# Shaping an antibody Fv against a DUF6894 protein

The surface covered by this antibody Fv spanned a helix, neighbouring strands and exposed loops of a DUF6894 domain-containing protein from Alphaproteobacteria. It was rich in acidic side chains, with polar and hydrophobic ones between them. All structures and outcomes described here were predicted by computer, and none was measured.

Target sequence: MPLFYFDFTQNDVVNDDTTGQELADLATAKREAVKALAEIAAEEIPRDGKLFLSVTVCDHRRDICFTAKLTFEPS

Starting Fv: VH: QVQLVQSGAEVKKPGSSVKVSCKASGGSFIKYIYSWVRQAPGQGLEYLGWIYALFGTSKYNEKFKGRVTITADKSTSTAYMELSSLRSEDTAVYYCARERYAFVPGKDDNYWGQGTMVTVSS VL: DVVMTQSPLSLPVTLGQPASISCRSSQSLLDLKGYNELYWFQQRPGQSPRRLIYKASNRASGVPDRFSGSGSGTDFTLKISRVEAEDVGVYYCMQQLEGRFTFGQGTKLEIK

The two are predicted to dock like this:
């Protein structure tokens, strides 16, 4: 199965995926990335603070295949 | 504070299976890889495999492929390792360990459970 | 599979003197992001292992600065600048390239 990397950014902190995940295809990797973003957001959304999340999916060559972002800004 | 608490020691017969649990407390369960490592008496460390709790995906050491199954239960924050077709050479202390799936500079989140002795008596 | 070879396997050291442990991999551990996927662990007698060094040269939290890691590619070194009594134990290197984890054989450090 192809290898994908999932780099996350939370606010100012970059989380480099140095492990990787073997998944069936890019469509699966995109779905897992979006799901992961939502699950992390559910854990991290502060009651009165801002949250900026992103996930970048890279292939085995570290070429970017997909990016998704989520912003929470209470007002 | 992070803790990994493993299930108690087990005595097993050859040919049977063992399932060791590793309950995580403190912090997020889903952001981490849960790894399983064993150590036979007087021997070095040997890697079994890992699970990424968020994706539910596992990777195994080829030596154990077909005999080891690693799972995670998000609702109980517990990782499991099951080793089947036990042999006397599987007698070892089995450790779970946790680390962040993604690398974050300045944040070292590697923690180890207390170990679970599994004795396979012939 | 990546083979990890440590030397020496037994390391008697005089208290207060430096110690050095070598780890060699059968292939480069440098990933495409420029990280060396090499880690050092300490296991004191009767205890679970703990991580000392991550990504070849970064000290883990709570690890004294007398411990340092160096190296790149296939050759890596763990150094203890002044050995203390609490440093007795077995030291392991481990590689994590592409999610495949392999330990070296271990190096037993003893005070002579």
């Amino acid at each position: 199965m192809p290898l994908f990397y999932f780099d996350f950014t939370q606010n100012d902190v970059v989380n480099d995926d140095t492990t990787g995940q073997e998944l069936a295809d890019l469509a699966t990797a995109k779905r897992e990335a979006v799901k992961a973003l939502a699950e992390i957001a559910a854990e991290e959304i502060p009651r009165d603070g801002k949250l900026f999340l992103s996930v970048t999916v890279c292939d085995h060559r570290r070429d970017i295949c997909f990016t998704a972002k989520l912003t929470f800004e209470p007002s | 504070q992070v803790q990994l608490v493993q299930s108690g020691a087990e005595v097993k017969k050859p040919g049977s299976s063992v399932k060791v649990s590793c309950k995580a407390s403190g912090g997020s369960f889903i952001k981490y890889i849960y790894s399983w490592v064993r150590q036979a008496p007087g021997q070095g460390l040997e890697y079994l495999g890992w699970i990424y709790a968020l994706f539910g995906t596992s990777k195994y050491n080829e030596k154990f492929k077909g005999r080891v199954t690693i799972t995670a239960d998000k609702s109980t924050s517990t990782a499991y390792m099951e080793l089947s077709s036990l042999r006397s050479e599987d007698t070892a202390v089995y450790y779970c360990a946790r680390e962040r799936y993604a690398f974050v500079p300045g944040k070292d989140d590697n923690y180890w459970g207390q170990g679970t002795m599994v004795t396979v008596s012939s | 599979d990546v083979v990890m070879t440590q030397s020496p396997l037994s390391l008697p050291v005089t208290l207060g003197q430096p110690a050095s442990i070598s780890c060699r991999s059968s292939q480069s551990l440098l990933d495409l992001k420029g990280y060396n996927e090499l880690y050092w662990f300490q296991q004191r007698p009767g205890q679970s292992p703990r991580r000392l060094i991550y990504k070849a040269s970064n000290r883990a939290s709570g690890v004294p600065d007398r411990f340092s890691g160096s190296g790149s590619g296939t050759d890596f070194t763990l150094k203890i600048s002044r050995v203390e009594a609490e440093d007795v134990g077995v030291y392991y290197c481990m590689q994590q390239l592409e999610g495949r984890f392999t330990f070296g054989q271990g190096t037993k450090l003893e005070i002579k």

Numbering runs sequentially along each chain and follows no antibody scheme. At the start, the heavy-chain loops CDR-H1 and CDR-H2 met the target helix bearing Glu39, Glu43 and Glu44, while CDR-H3 lay along the stretch from Asn15 to Gln21. The light-chain loops reached target Asp16, Thr18, Thr19, Arg61 and Arg62. Each design was compared with the reference, meaning the best sequence up to that point.

## CDR-H3 along the target's strands and loop

The heavy-chain change Y101N ranked higher than the starting Fv. Tyr101 had hydrogen-bonded to target Asp17 and rested against Thr19 and Gln21, whereas the smaller Asn101 made no lasting contact. The gains lay elsewhere: heavy-chain Leu54 reached target Ile40, heavy-chain Phe55 reached target Ala36, and heavy-chain Ala102 formed a backbone hydrogen bond with target Asn15. In this setting, removing the ring may have let its neighbours settle closer. Y101N was carried forward.

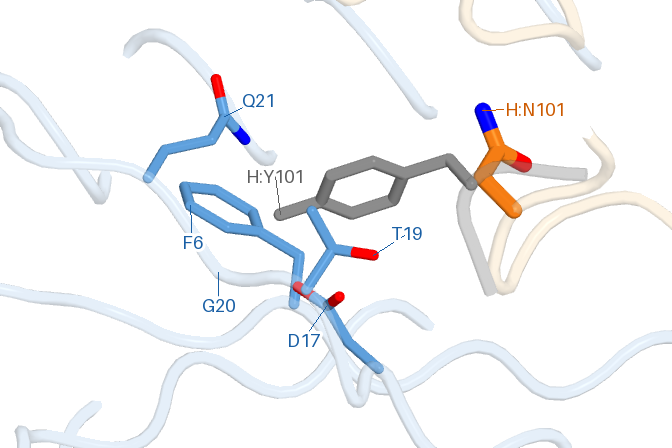
Heavy-chain Y101N near target Asp17, Thr19 and Gln21, with the old side chain gray, the new one orange and target residues blue. These views use one predicted model apiece and draw its polar contacts as dashes; the discussion ignores those that don't recur across predictions.

With heavy-chain A102W, the design ranked about level with the reference. Ala102 had touched target Asn15 and Asp17; Trp102 lay against Asn15 and Asp16 and lacked the backbone hydrogen bond. The much larger side chain apparently traded one set of contacts for another, and alanine stayed.

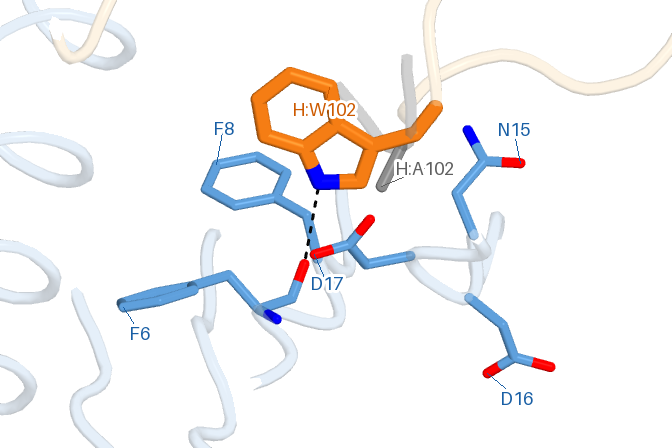
Heavy-chain A102W beside target Asn15, Asp16 and Asp17.

Heavy-chain F103M also left the ranking essentially unchanged. Met103 preserved the contacts that Phe103 had made with target Phe8 and Ile40 and added Gln10, while nearby packing showed both gains and losses. A long, flexible hydrophobic side chain seemed able to stand in for the ring, but the change was not adopted.

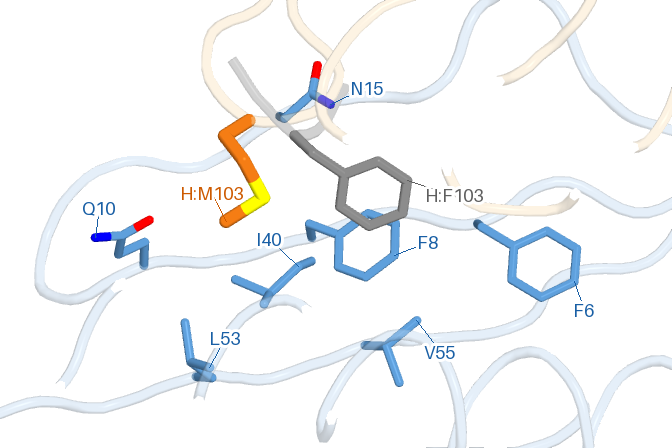
Heavy-chain F103M among target Phe8, Gln10 and Ile40.

## CDR-H1 and CDR-H2 around the helix

A design combining heavy-chain K31R, Y52N and F55E ranked far lower. In the reference, Lys31 formed a salt bridge with target Glu44, Tyr52 leaned on target Gln21, and Phe55 sat among target Phe6, Gln21, Glu32 and Ala36. The variant could not be placed reliably, so its contacts were unknown. Putting a carboxylate into a partly hydrophobic site beside target Glu32 was a plausible cause, though none of the changes was isolated.

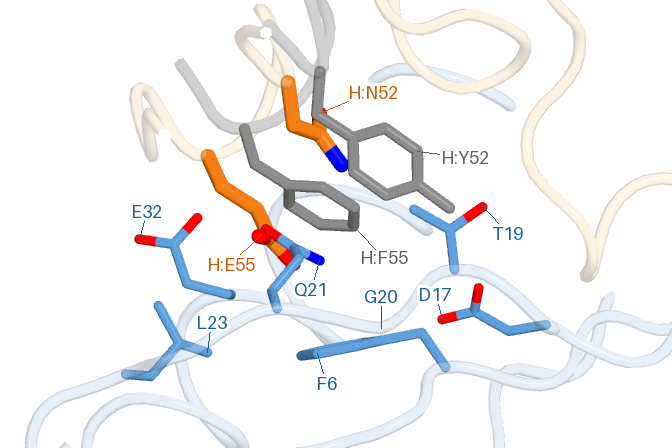
Heavy-chain F55E and Y52N, laid onto the reference pose, near target Phe6, Gln21 and Glu32.

Heavy-chain S28V lowered the ranking. The Ser28 hydroxyl had hydrogen-bonded to target Glu43, and valine could only rest against that residue. Light-chain Lys55 also lost its hold on target Thr18, as did heavy-chain Ala102 on target Asp17. The result suggested that the glutamate was better served by a small hydrogen-bond donor than by a nonpolar neighbour.

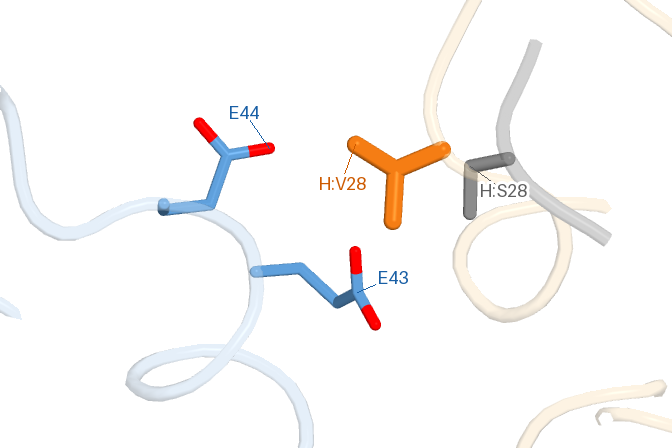
Heavy-chain S28V facing target Glu43 and Glu44.

The design carrying heavy-chain L54G ranked far below the reference. Leu54 had covered Ala36, Glu39 and Ile40 on the target helix, and with glycine no dependable arrangement of the complex emerged. Glycine removes the packing surface and makes a loop more flexible, and either effect could have contributed.

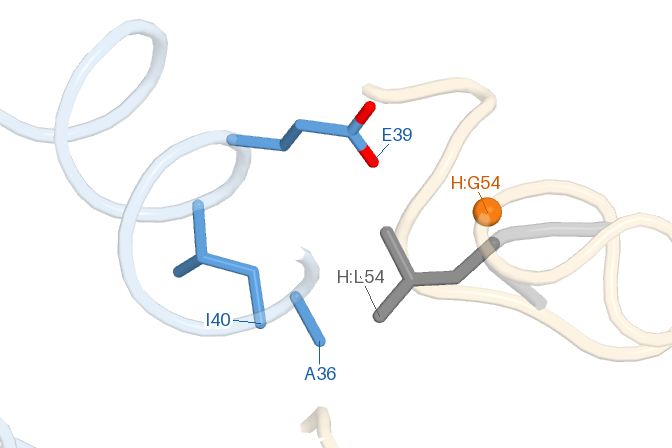
Heavy-chain L54G opposite target Ala36, Glu39 and Ile40.

Together, heavy-chain K31R, Y52M and L54W ranked lower. Arg31 kept the salt bridge to target Glu44, added one to Glu43 and touched Ile40, while Met52 still met target Gln21. Trp54 hydrogen-bonded to target Glu32 and reached Lys35, but lacked leucine's contact with Ile40. Meanwhile, heavy-chain Ile30 came away from target Glu39 and Glu43. The bulky indole may have disturbed the fit along the helix, although the loss could be assigned only to the whole set.

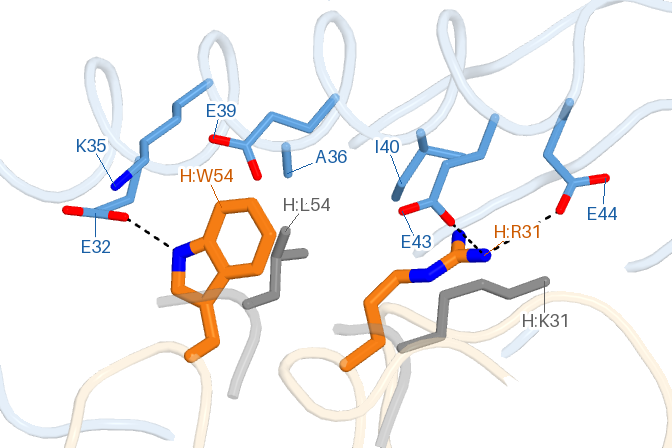
Heavy-chain L54W and K31R along the target helix, including Glu32, Ala36, Glu43 and Glu44.

Heavy-chain L54Y and T57Q, joined by light-chain L32S, produced a much lower ranking. The changes replaced the leucine on the helix, a threonine that hydrogen-bonded to target Gln21, and a leucine that grazed target His60, Arg61 and Arg62. The modelled complex was too uncertain to show what the new side chains did. The reference still carried only Y101N.

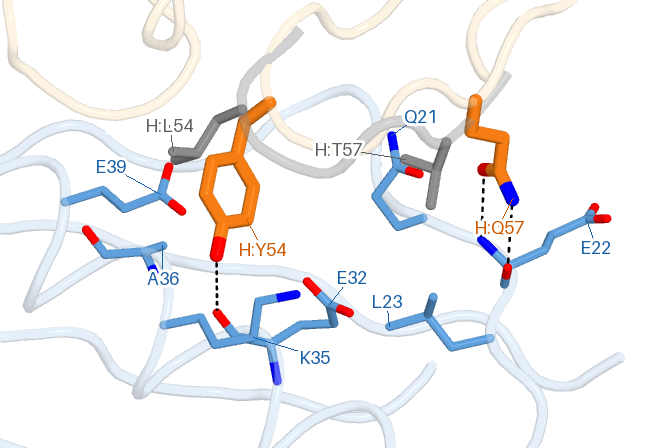
Heavy-chain L54Y and T57Q near target Gln21, Ala36 and Glu39.

## Both chains around the loop from Asp16 to Glu22

Light-chain E37L ranked higher. Glu37 had only brushed target Thr18, whereas Leu37 packed against it. Light-chain Gln96 gained a hydrogen bond to target Thr19, while light-chain Lys55 lost one to Thr18. Leucine probably suited the threonine's methyl group, and removing a negative charge near an acidic loop may also have helped. E37L joined the reference.

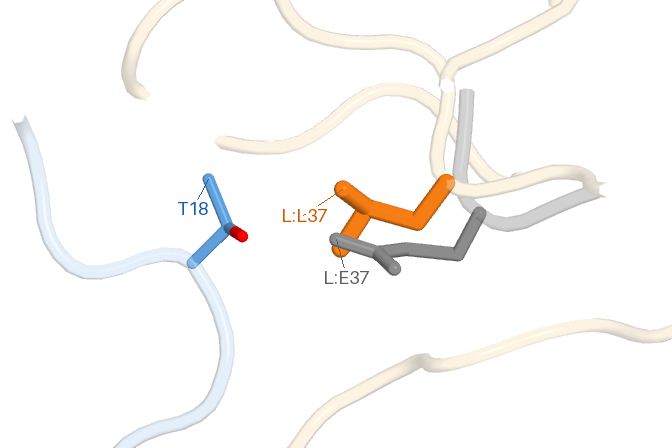
Light-chain E37L next to target Thr18.

Heavy-chain Y52L raised the ranking and was kept. Leu52 made only marginal contact with target Gln21, where tyrosine had packed, so its own contacts did not explain the gain. However, heavy-chain Trp50 now met target Gln21, heavy-chain Lys31 met target Ile40, and heavy-chain Phe103 met target Phe6, although heavy-chain Phe55 left target Ala36. The smaller, still hydrophobic side chain may have allowed a closer fit around it.

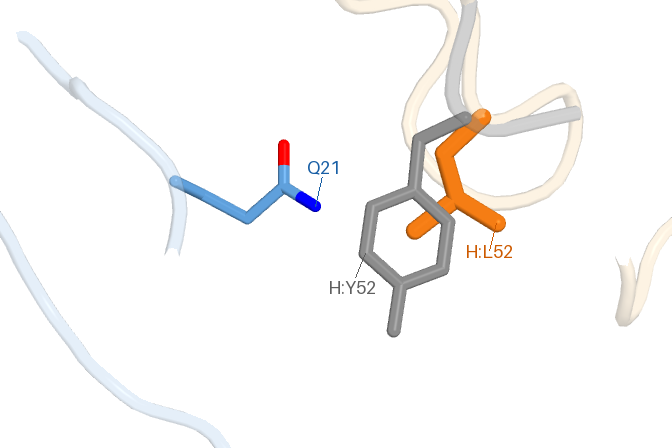
Heavy-chain Y52L next to target Gln21.

The light-chain trio K33W, E98M and G99Y ranked far lower. Trp33 lay against target Tyr5, Asp16 and Arg62 but could not replace lysine's salt bridges to Asp7 and Asp16. Met98 lost glutamate's contact with target Leu3. Tyr99 touched target Leu3 and Glu22, but the main-chain hydrogen bond between Gly99 and target Thr19 was gone. Salt bridges from light-chain Asp31 and Arg100 to target Arg62 and Glu22, respectively, also disappeared. Added aromatic packing seemed a poor exchange for this polar network.

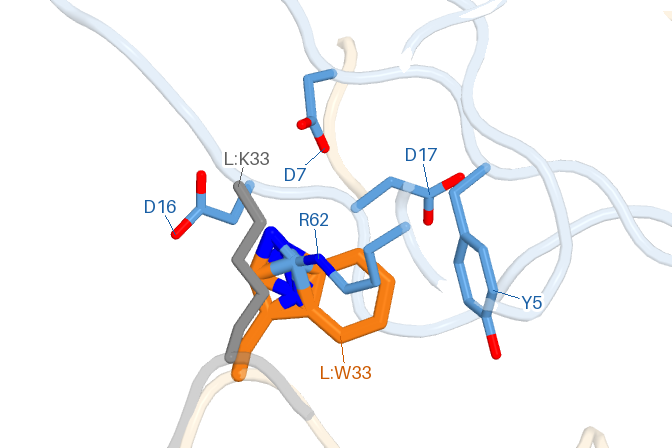
Light-chain K33W among target Tyr5, Asp7, Asp16 and Arg62.

## The hydrophobic patch and its surroundings

On its own, heavy-chain F103P ranked lower than the reference. Phe103 had spanned target Phe6, Phe8, Ala36 and Ile40, linking strand to helix, while Pro103 touched only Phe8. Heavy-chain Ala102 also lost its packing against target Asn15 and Asp17. Despite some new contacts elsewhere, proline appeared to leave too much of the patch uncovered in this version of the loop.

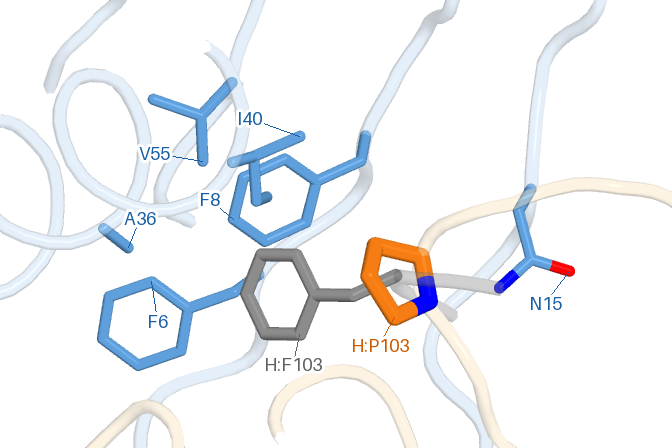
Heavy-chain F103P facing target Phe6, Phe8, Ala36 and Ile40.

Combining heavy-chain S28I with light-chain L32S and Y35H sent the design far down the ranking. Heavy-chain Ile28 touched target Glu43 and Glu44 without serine's hydrogen bond, echoing S28V. Light-chain Ser32 scarcely reached target Arg61 and Arg62, against which leucine had packed. Light-chain His35 retained the hydrogen bond to target Asp16 and the contact with Thr18, but no longer packed against Asp16. Several losses may have added up.

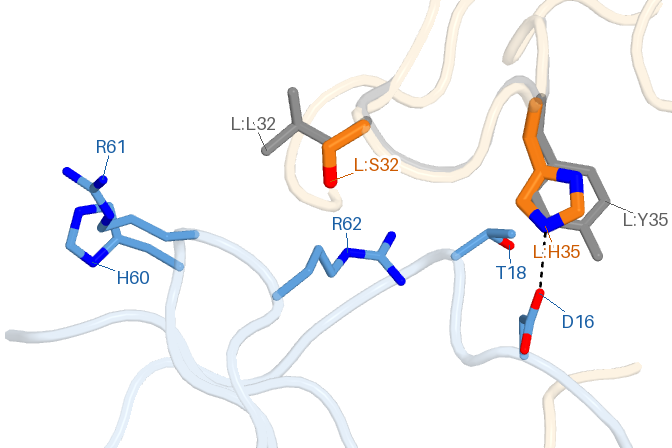
Light-chain Y35H and L32S near target Asp16, Thr18, Arg61 and Arg62.

Heavy-chain F103L ranked below the reference. Leu103 kept target Phe8 but lost Phe6, Ala36 and Ile40, and heavy-chain Lys31 also slipped off Ile40. Methionine had reached Ile40 and held its rank in an earlier reference, so reach and shape seemed to matter here as well as hydrophobicity.

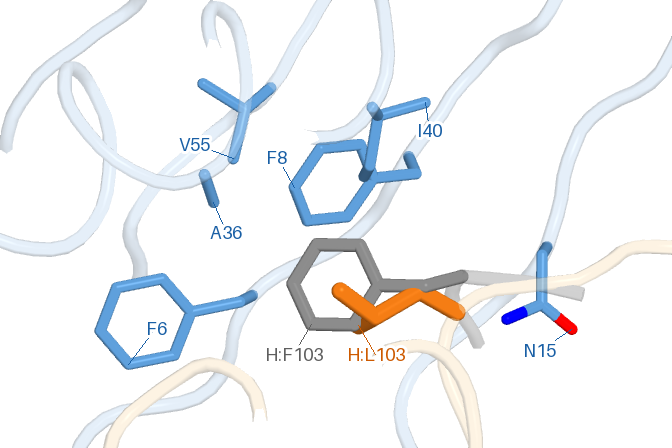
Heavy-chain F103L with target Phe6, Phe8, Ala36 and Ile40.

A design with heavy-chain S28T and F103Y plus light-chain L32T ranked much lower. Despite its hydroxyl, heavy-chain Thr28 touched target Glu43 without hydrogen-bonding to it. Heavy-chain Tyr103 kept target Phe6 and Phe8 but lost Ala36 and Ile40, perhaps because its polar tip suited them poorly. Light-chain Thr32 left target Arg61 and only skimmed Arg62. Even conservative changes shed contacts, though their individual costs could not be separated.

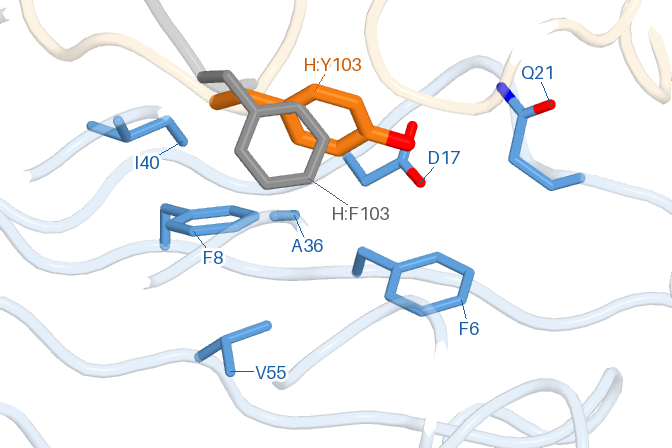
Heavy-chain F103Y among target Phe6, Phe8, Ala36 and Ile40.

Light-chain A56G made no appreciable difference to the ranking. Neither alanine nor glycine at this CDR-L2 position had a persistent contact with the target, which was consistent with the neutral result. Alanine was retained.

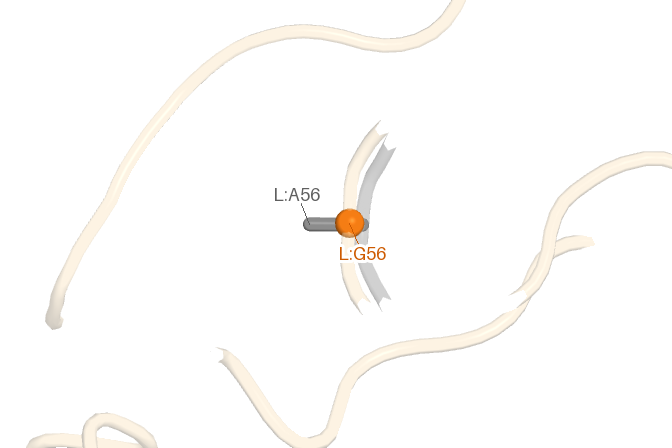
Light-chain A56G, with no target residue close enough to be drawn.

Heavy-chain K31R, N101Y and F103P together ranked higher and became the reference. Arg31 kept lysine's contacts with target Ile40 and Glu44, adding a salt bridge to Glu43 and a hydrogen bond to Gln10. Where Asn101 had made no lasting contact, the restored Tyr101 lay against target Phe8, Asp17 and Gln21, with a hydrogen bond to Asp17 and a backbone one to Asn15. Pro103 gave up phenylalanine's reach to the helix and lay along target Phe8, Thr9, Gln10, Val13 and Asn15. Heavy-chain Leu54 and Phe55 both gained target Phe8, though Leu54 released Glu39 and Ile40.

Tyr101 and Pro103 had each been the lower-ranked choice in single comparisons. Proline may have reshaped the loop so that tyrosine could use space vacated by phenylalanine, but arginine could also have contributed, and the credit belonged to the combination.

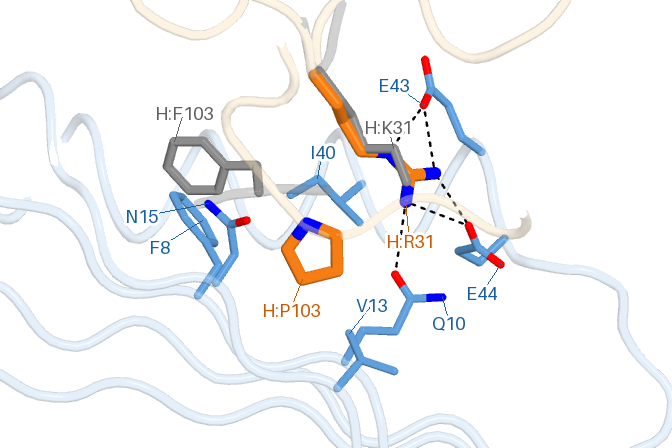
Heavy-chain F103P and K31R, with the previous binder laid onto the new pose, near target Phe8, Gln10, Asn15, Glu43 and Glu44.

## What the target asked of a binder

The best design overall carried heavy-chain K31R, Y52L and F103P and light-chain E37L, with heavy-chain position 101 back at its starting tyrosine. It ranked far higher than the starting Fv, and its interface was predicted with confidence.

Final Fv: VH: QVQLVQSGAEVKKPGSSVKVSCKASGGSFIRYIYSWVRQAPGQGLEYLGWILALFGTSKYNEKFKGRVTITADKSTSTAYMELSSLRSEDTAVYYCARERYAPVPGKDDNYWGQGTMVTVSS VL: DVVMTQSPLSLPVTLGQPASISCRSSQSLLDLKGYNLLYWFQQRPGQSPRRLIYKASNRASGVPDRFSGSGSGTDFTLKISRVEAEDVGVYYCMQQLEGRFTFGQGTKLEIK

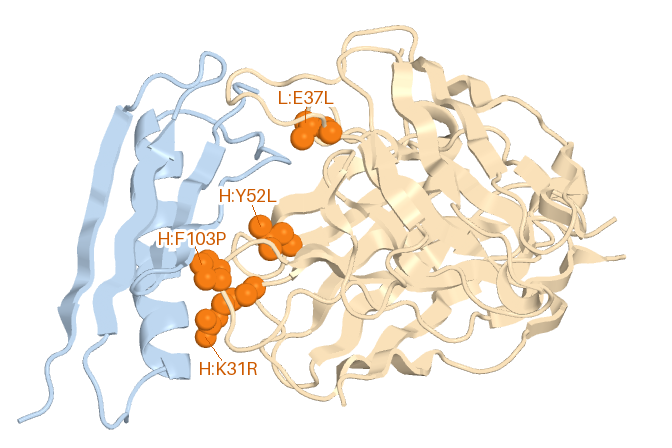
The whole final complex, with the target pale blue, the binder pale orange and side chains that differ from the start as orange spheres.

Along the acidic helix, the predictions favored a small hydrogen-bond donor, serine, at heavy-chain position 28 and a positive side chain at position 31, facing target Glu43 and Glu44. Around target Phe6, Phe8 and Ala36, they favored hydrophobic cover from heavy-chain Leu54 and Phe55, with leucine preferred to tyrosine at nearby position 52. Heavy-chain positions 101 and 103 were best considered together: Asn101 went with phenylalanine or methionine at 103, while the top design paired Tyr101 with Pro103 alongside Arg31.

On the light-chain side, the favored designs placed Leu37 against target Thr18 and Leu32 against target Arg61 and Arg62. They also preserved polar links from Lys33 to target Asp7 and Asp16, from Tyr35 to target Asp16, and from the Gly99 backbone to target Thr19.

The predictions argued against glycine at heavy-chain position 54, a nonpolar residue at 28, and shortening 103 to leucine or proline without accompanying changes. Less directly, since the evidence came from combined changes, they disfavored large aromatics at heavy-chain position 54, an acid at 55, and trading light-chain salt bridges and backbone hydrogen bonds for bulk.